The target is a bacterial putative integron gene cassette protein.

Target sequence: MPFAPIDLDAYVELHMQANPDEDPKDLRTRLKEALTARLAGQKCDCGNPIWVVGSASAGHACFTCITLEAAPDDDYEIAGACTDDEL

Starting antibody Fv, numbered sequentially along each chain: VH: EVQLVQSGAEVKKPGSSVKVSCKASGGTFSNPAYSWVRQAPGQGLEWMGGISPGLDLANYAQKFQGRVTITADESTSTAYMELSSLRSEDTAVYYCARYGRPKRSPFPYIDSWGQGTLVTVSS VL: NFMLTQPHSVSESPGKTVTISCTRSSGNIFGDNIYWYQQRPGSAPTTVIYRYNERPSGVPDRFSGSIDSSSNSASLTISGLKTEDEADYYCQSREAQRGLRVFGGGTKLTVL

Predicted complex (target, then binder):
């Protein structure tokens, strides 16, 4: 099952609804850093592209290394990082 | 609810190997990942390694690299940990643990632990 | 390659509050990678906190967690202490790449 794409700002808003005491500026910064790295071609040690949503929190790594699951199941990815194969 | 049942206690000689099984029931095996964690008498928890069965990929703590082999059999919903070249310091309770995660969460956590398997290494 | 350092023991009276620290030796601590486990004598561990401050179903809300980036540490706070809270507590963190995980050394909580 492919990722559900989401805009970076929309993801921050969604995250803050569930986590109102967190700092949205800090999350936005970490998401932008992970997105920049992904677009520059950063890979997980396993060779897969990094997963921007998870990488903002867990350190820069792919979906599988972060979640321990083989494939996403309606999980979000930042739309700027998605390719047609991921949709 | 996922339940993890481990194989029974074992007494082993130094230099031999042990293989502990962990059978899962009550959930899908292909989704979750498993860790193996040990605890020597009076000591803390020590992560040994884990496997994601859907990917047939295992990862090991550096301390155990070369002595531990973690495998899984999806057809029987069973994970395995084999530790070779046993020493007295390997006397411990060995736990298997299964990960799950909340919906759309990037944060897996252990939601089930096996009962533990005592492995005693003595002359 | 990092270590997580916890105090060896803490104690406090019933009804009071205790905080257990967990300091990461290298690399930045990220709350989303922080877990806490409770282990009562003779039992397997159970998860009491994931994602530094989230509780699995069934864990009382008197268990809470926090992060302090300036000290590179996480904390488990247990308020309204009960005698049943007497246990060993372990923090754990992961390195997202390769799925590596590290436990802290553990803290014995005594409720007197």
């Amino acid at each position: 099952m492919p990722f559900a794409p989401i805009d970076l700002d929309a993801y921050v808003e969604l995250h803050m609804q569930a986590n109102p005491d967190e700092d949205p500026k800090d999350l936005r910064t970490r998401l932008k850093e992970a997105l920049t790295a992904r677009l520059a071609g950063q890979k997980c040690d396993c060779g897969n592209p990094i997963w921007v949503v998870g990488s903002a929190s867990a350190g820069h790594a792919c979906f599988t290394c972060i979640t321990l699951e083989a494939a996403p199941d309606d999980d979000y990815e930042i739309a700027g990082a998605c390719t047609d194969d991921e949709l | 609810e996922v339940q993890l049942v481990q194989s029974g206690a074992e007494v082993k000689k130094p230099g031999s190997s042990v293989k502990v099984s962990c059978k899962a029931s009550g959930g899908t095996f292909s989704n979750p990942a498993y860790s193996w964690v040990r605890q020597a008498p009076g000591q803390g928890l020590e992560w040994m390694g884990g496997i994601s069965p859907g990917l047939d990929l295992a990862n090991y703590a550096q301390k155990f690299q070369g002595r531990v082999t973690i495998t899984a059999d999806e057809s029987t919903s069973t994970a395995y940990m084999e530790l070779s070249s046993l020493r007295s310091e390997d006397t411990a309770v060995y736990y298997c643990a299964r990960y799950g995660r909340p919906k759309r969460s990037p944060f897996p956590y252990i939601d089930s632990w096996g009962q533990g398997t005592l492995v005693t290494v003595s002359s | 390659n990092f270590m997580l350092t916890q105090p060896h023991s803490v104690s406090e009276s019933p009804g009071k509050t205790v905080t257990i620290s967990c300091t990461r030796s290298s690399g930045n601590i990220f709350g989303d990678n922080i877990y806490w486990y409770q282990q009562r004598p003779g039992s397997a561990p159970t998860t009491v906190i994931y994602r530094y401050n989230e509780r699995p179903s069934g864990v009382p809300d008197r268990f809470s967690g926090s992060i302090d980036s300036s000290s590179n540490s996480a904390s488990l706070t247990i308020s309204g202490l009960k005698t049943e809270d007497e246990a060993d507590y372990y923090c754990q963190s992961r390195e997202a790449q390769r799925g590596l995980r590290v436990f802290g050394g553990g803290t014995k909580l005594t409720v007197l």

Every structure and outcome here is computed, and nothing has been measured.

## Design 1: heavy 106

Q: Heavy Pro106, in CDR-H3, rests against target Trp51. Does arginine in its place affect binding?

A: It seems to: predicted binding weakens. No reliable pose emerges, but a charge may be unwelcome beside that aromatic ring. The starting design remains the template, the best so far.

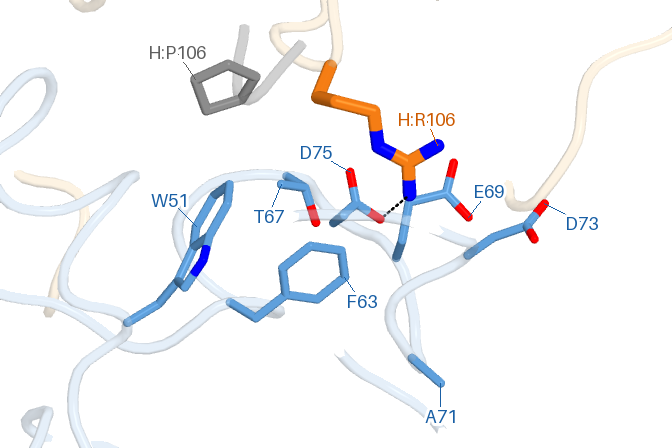
Arginine (orange) in place of heavy Pro106 (gray), with target residues including Trp51 in blue. These views use one predicted model apiece and draw its polar contacts as dashes; the text counts only contacts that most of the models share.

## Design 2: light 94 and 101

Q: In CDR-L3, light Arg94 hydrogen-bonds to the target's Ile66 backbone, and light Arg101 grazes its Leu68. What happens with valine in place of Arg94 and tryptophan in place of Arg101?

A: Modelled binding gets weaker, and the pose is uncertain. Losing the hydrogen bond could matter, though either edit may be responsible.

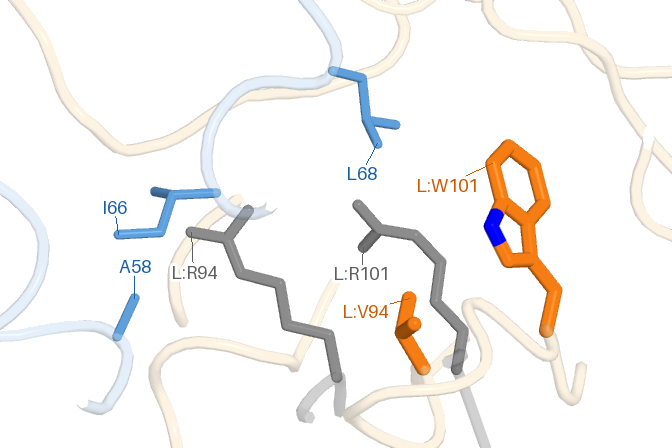
Valine at light 94 and tryptophan at light 101, with target Ile66 and Leu68.

## Design 3: light 30

Q: Light Phe30, in CDR-L1, just brushes target Arg30 and Ser57. Does arginine in its place weaken or strengthen binding?

A: It strengthens predicted binding. The arginine hydrogen-bonds to the target's Ser57 backbone, which may outweigh the lost links from light Arg51 to target His15 and light Arg98 to target Asp45. This becomes the template.

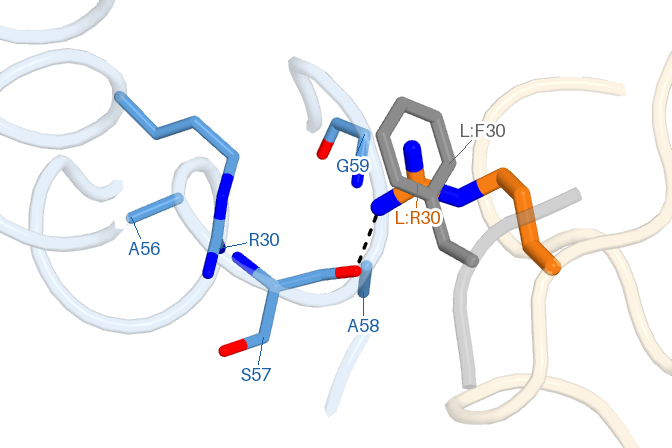
Arginine in place of light Phe30, with target Arg30 and Ser57.

## Design 4: heavy 32

Q: Heavy Pro32, in CDR-H1, has no lasting target contact. Is tyrosine in its place affinity-enhancing, affinity-reducing or neutral?

A: Affinity-enhancing, by prediction. The ring lies against target Glu69, and the pose shifts so that heavy Asn31 hydrogen-bonds to the target's Ala70 backbone. These gains probably outweigh the losses, which include light Arg30's new hydrogen bond. The tyrosine joins the template.

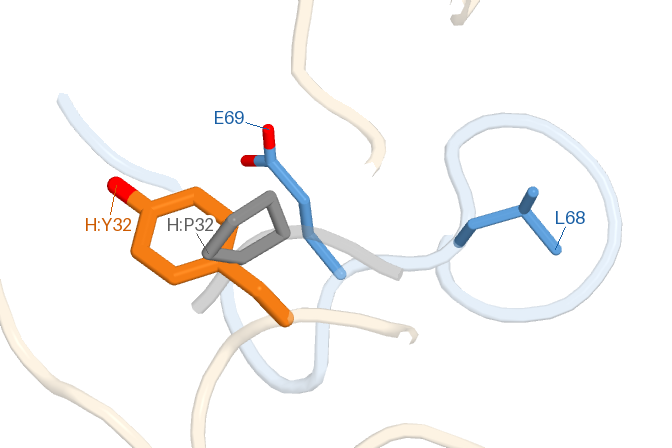
Tyrosine in place of heavy Pro32, with target Leu68 and Glu69.

## Design 5: heavy 106

Q: What would you expect from tyrosine in place of heavy Pro106, which still touches target Trp51?

A: Expect roughly unchanged binding, so the template stays. Tyrosine meets target Trp51 and Val53 and hydrogen-bonds to Tyr11, while heavy Arg101 loses target Phe63. Since a large ring fits, arginine's trouble here was probably charge rather than size.

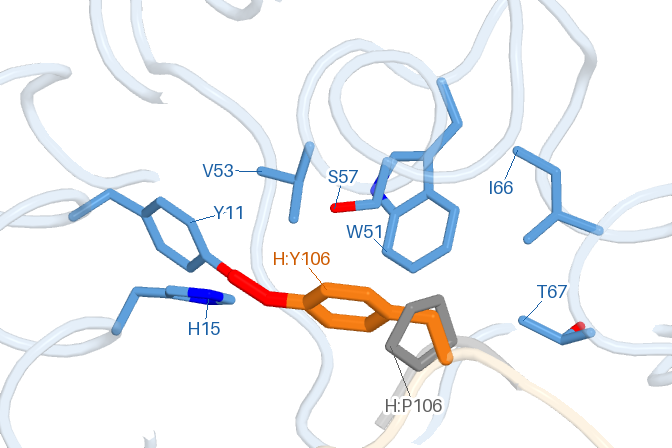
Tyrosine in place of heavy Pro106, with target Tyr11, Trp51 and Val53.

## Design 6: heavy 101 and 107

Q: In CDR-H3, heavy Arg101 forms salt bridges with target Glu69 and Asp75 and lies against Phe63 and Thr67. Heavy Phe107 covers target Ser57 and Ala58. Is lysine in place of Arg101, with asparagine in place of Phe107, likely to be harmful?

A: Yes, predicted binding falls sharply, leaving no dependable pose. Lysine keeps the charge, so arginine's forked tip, the phenylalanine ring or both seem to matter.

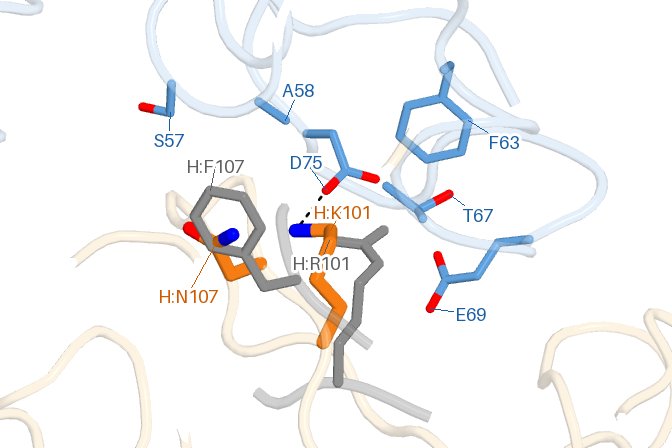
Lysine at heavy 101 and asparagine at heavy 107, with target Ser57, Glu69 and Asp75.

## Design 7: heavy 108 and light 97

Q: Heavy Pro108 sits against target Thr67 and Leu68, while light Gln97 skims target Asp45. Does tyrosine in place of Pro108, with phenylalanine in place of Gln97, affect binding?

A: It seems to: computed binding weakens greatly, and the pose is unresolved. Compact, rigid proline may help shape CDR-H3, but the edits cannot be separated.

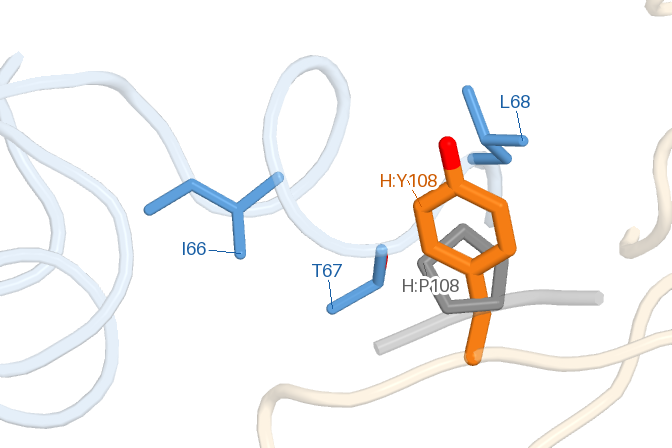
Tyrosine in place of heavy Pro108, with target Thr67 and Leu68.

## Design 8: heavy 101

Q: What happens with histidine in place of heavy Arg101, the partner of target Glu69 and Asp75?

A: Predicted binding gets much weaker. The antibody docks differently, with histidine only grazing target Cys65. Shorter and mostly uncharged, it probably cannot bridge the acidic pair.

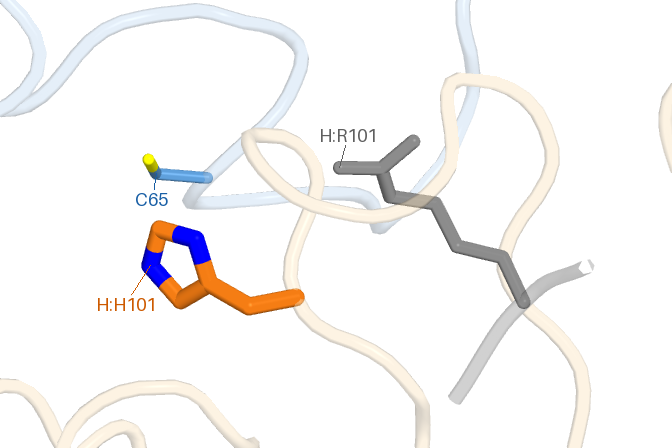
Histidine in place of heavy Arg101, with target Cys65 and the old binder overlaid on the new pose.

## Design 9: heavy 104 and 107

Q: Heavy Arg104 pairs with target Asp74 and hydrogen-bonds to Tyr76, and heavy Phe107 covers target Ser57 and Ala58. Does asparagine in place of Arg104, with leucine in place of Phe107, weaken or strengthen binding?

A: It weakens modelled binding. Asparagine finds no stable partner, leucine keeps only target Ala58, and a shifted pose parts heavy Asn31 from target Ala70. Any of these losses could contribute.

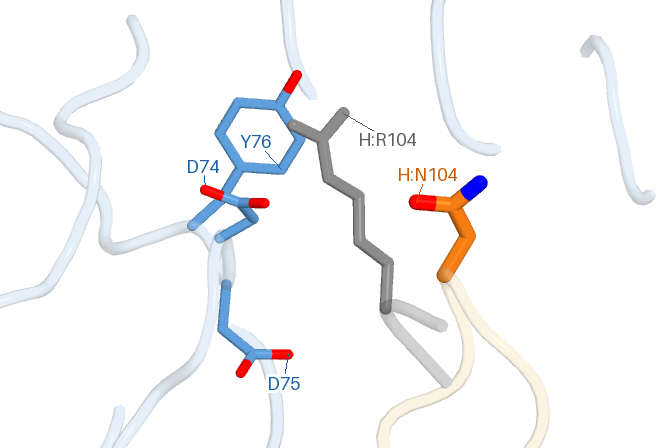
Asparagine in place of heavy Arg104, with target Asp74 and Tyr76.

## Design 10: heavy 101 and 107

Q: Heavy Arg101 bridges target Glu69 and Asp75, while heavy Phe107 meets target Ser57 and Ala58. How would you classify aspartate in place of Arg101, with tyrosine in place of Phe107?

A: Affinity-reducing, as computed. In a different pose, tyrosine reaches target Ala70 and aspartate holds no contact. The target's acids plausibly repel it.

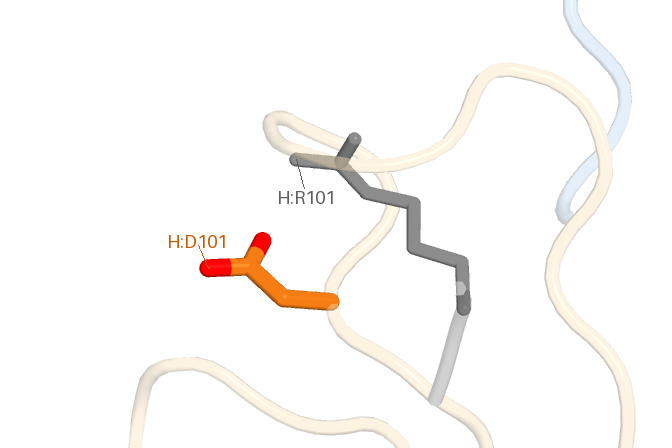
Aspartate in place of heavy Arg101, with the old binder overlaid on the new pose.

## Design 11: heavy 31

Q: Heavy Asn31 hydrogen-bonds to the backbone of target Ala70 and Ala71. What would you expect from aspartate in its place?

A: Expect much weaker binding. Those bonds vanish, and heavy Tyr32 loses target Glu69. Aspartate's side chain cannot donate a hydrogen bond, and its charge likely clashes with that glutamate.

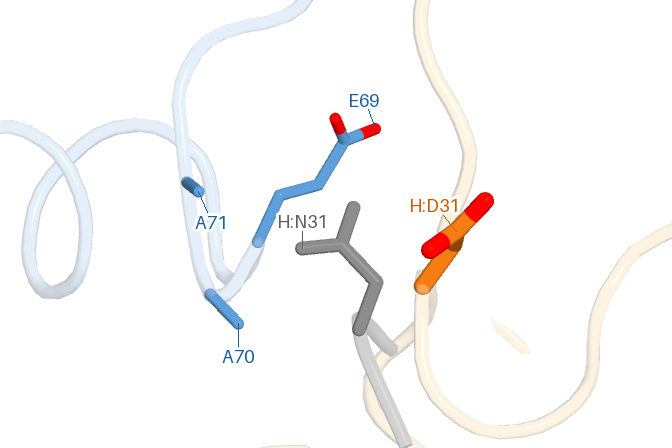
Aspartate in place of heavy Asn31, with target Glu69, Ala70 and Ala71.

## Design 12: light 101

Q: Light Arg101 hardly reaches target Leu68. Is isoleucine in its place likely to be harmful?

A: No, it is predicted to be neutral and is not kept. Isoleucine makes no persistent contact, suggesting that this position contributes little.

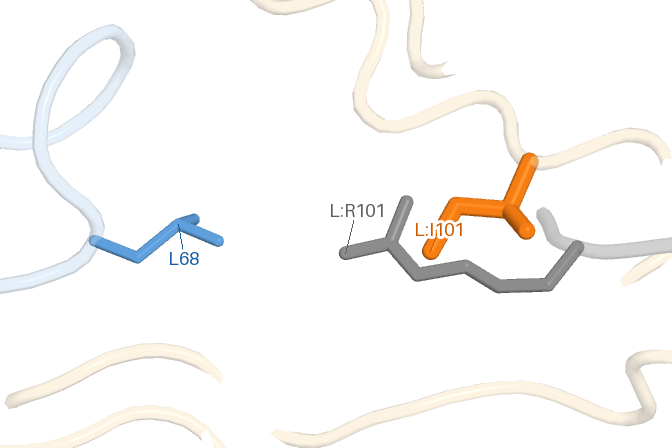
Isoleucine in place of light Arg101, with target Leu68.

## Design 13: heavy 31

Q: Heavy Asn31 holds the backbone of target Ala70 and Ala71. Does tyrosine in its place affect binding?

A: Not appreciably in the prediction, so asparagine stays. Tyrosine still hydrogen-bonds to both alanines and adds a bond to target Glu69. Keeping that backbone pairing without a negative charge seems more important than size.

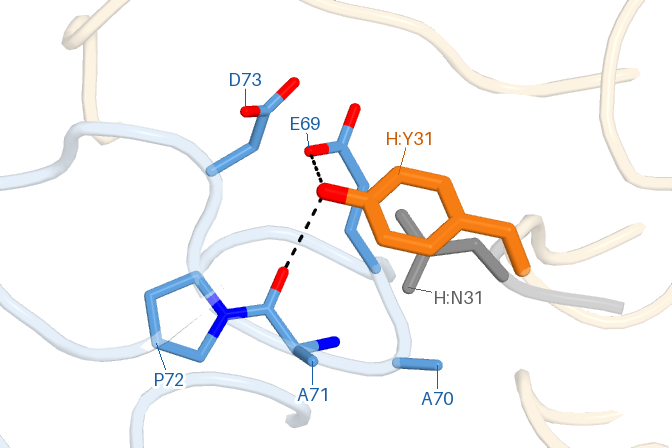
Tyrosine in place of heavy Asn31, with target Glu69, Ala70 and Ala71.

## Design 14: heavy 104

Q: What happens with isoleucine in place of heavy Arg104, which bonds to target Asp74 and Tyr76?

A: Modelled binding is roughly unchanged, and the template stands. Isoleucine touches target Ala18, while heavy Lys103 picks up the target's Asp73 backbone, perhaps compensating. The salt bridge looks dispensable, so its loss alone probably does not explain design 9.

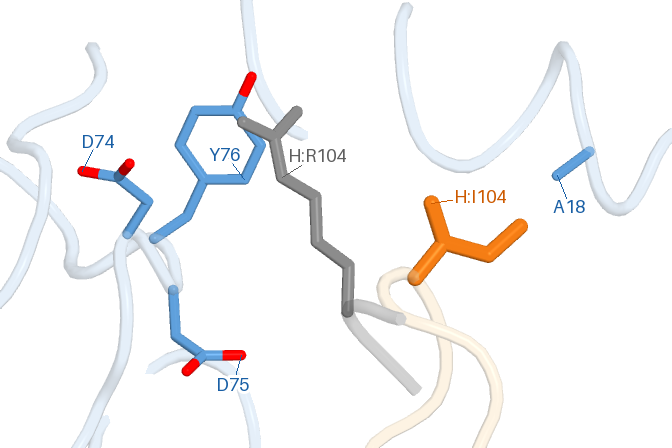
Isoleucine in place of heavy Arg104, with target Ala18, Asp74 and Tyr76.

## Design 15: heavy 52 and light 31

Q: In the template, neither heavy Ser52 (CDR-H2) nor light Gly31 (CDR-L1) consistently touches the target. Does isoleucine in place of Ser52, with asparagine in place of Gly31, weaken or strengthen binding?

A: It strengthens predicted binding. Isoleucine nestles against target Leu68 and Ala70, which also gain heavy Ala33 and Leu55 as neighbours while losing heavy Pro53. The asparagine finds no regular partner, so nonpolar packing is the likelier explanation, though neither edit is tested alone. Both enter the template.

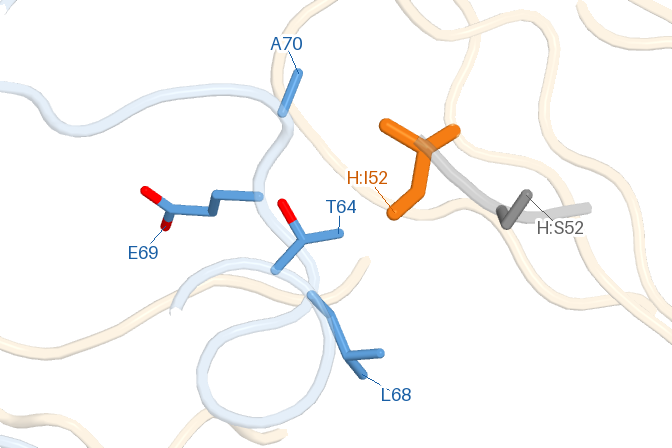
Isoleucine in place of heavy Ser52, with target Leu68 and Ala70.

## Design 16: heavy 30 and light 97

Q: Heavy Ser30 brushes target Ala70, and light Gln97 now touches target Asp45 and hydrogen-bonds to the His60 backbone. How would you classify valine in place of Ser30, with leucine in place of Gln97?

A: Neutral, as computed, and neither is kept. Valine remains peripheral, while leucine settles on target Thr64 and Cys65, perhaps trading polar contact for comparable packing.

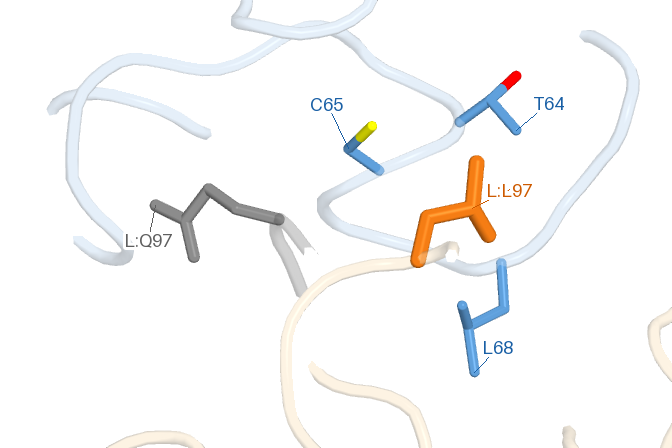
Leucine in place of light Gln97, with target Thr64 and Cys65 and the old binder overlaid on the new pose.

## Design 17: heavy 31 and light 94

Q: Heavy Asn31 bonds to the target backbone at Ala70 and Ala71, and light Arg94 does so at Cys65 and Ile66 while touching Leu68. What would you expect from aspartate in place of Asn31, with isoleucine in place of Arg94?

A: Expect weaker binding. Aspartate only skims target Glu69, and isoleucine stays largely out of contact. The aspartate is already unfavorable alone, so isoleucine's share is unclear.

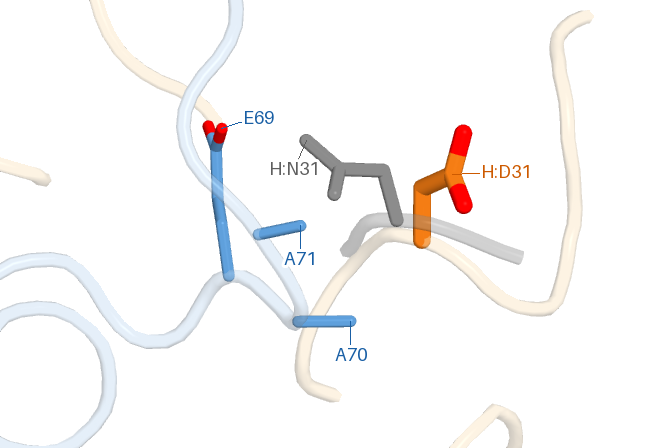
Aspartate in place of heavy Asn31, with target Glu69, Ala70 and Ala71.

## Design 18: heavy 101 and 104

Q: Heavy Arg101 pairs with target Glu69 and Asp75, and heavy Arg104 with target Asp74. Is serine in place of Arg101, with phenylalanine in place of Arg104, likely to be harmful?

A: Yes, it is predicted to be very harmful, and no trustworthy pose emerges. The earlier single edits point to losing heavy Arg101 as the likelier cause.

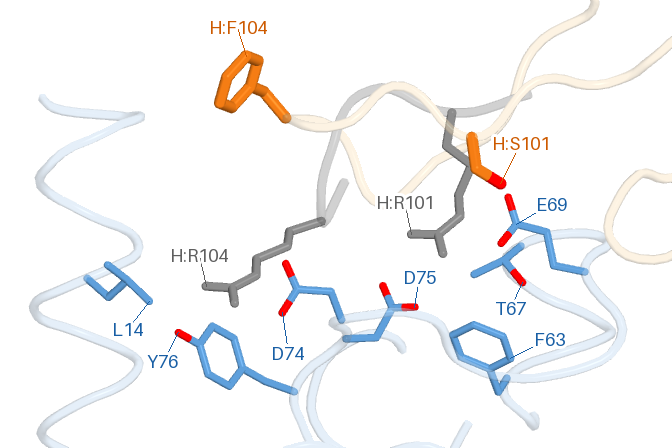
Serine at heavy 101 and phenylalanine at heavy 104, overlaid on the earlier pose, with target Glu69, Asp74 and Asp75.

## What this target wants

Design 15 is the best overall, with a confidently modelled interface and far better predicted binding than the start. It carries light Arg30 and Asn31 and heavy Tyr32 and Ile52.

Final sequence: VH: EVQLVQSGAEVKKPGSSVKVSCKASGGTFSNYAYSWVRQAPGQGLEWMGGIIPGLDLANYAQKFQGRVTITADESTSTAYMELSSLRSEDTAVYYCARYGRPKRSPFPYIDSWGQGTLVTVSS VL: NFMLTQPHSVSESPGKTVTISCTRSSGNIRNDNIYWYQQRPGSAPTTVIYRYNERPSGVPDRFSGSIDSSSNSASLTISGLKTEDEADYYCQSREAQRGLRVFGGGTKLTVL

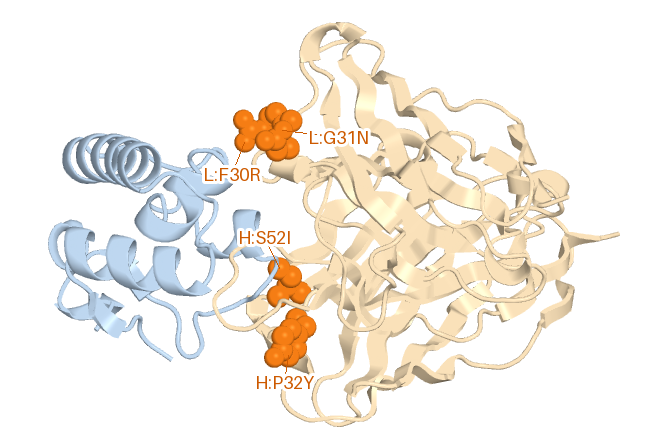
The final complex, with the target pale blue, the binder pale orange and the changed side chains as orange spheres.

The predictions favor a binder that grips the target from Cys65 to Asp75. Arginine at heavy 101, bridging target Glu69 and Asp75, is the clearest requirement: every design replacing it fares worse. Heavy Arg104 looks similarly well connected, yet isoleucine does about as well.

Around target Leu68 to Ala71, the predictions favor uncharged asparagine or tyrosine at heavy 31 for backbone hydrogen bonds, tyrosine at heavy 32 against target Glu69, and probably nonpolar isoleucine at heavy 52. Beside target Trp51, heavy 106 accepts proline or tyrosine. Arginine is preferred to phenylalanine at light 30, although the final contacts do not show why.

Avoid aspartate at heavy 31 and arginine at heavy 106. It is also prudent to keep the ring of heavy Phe107, compact heavy Pro108 and the hydrogen-bond donor light Arg94. Predicted binding falls whenever they are replaced, though each is only ever changed alongside another edit.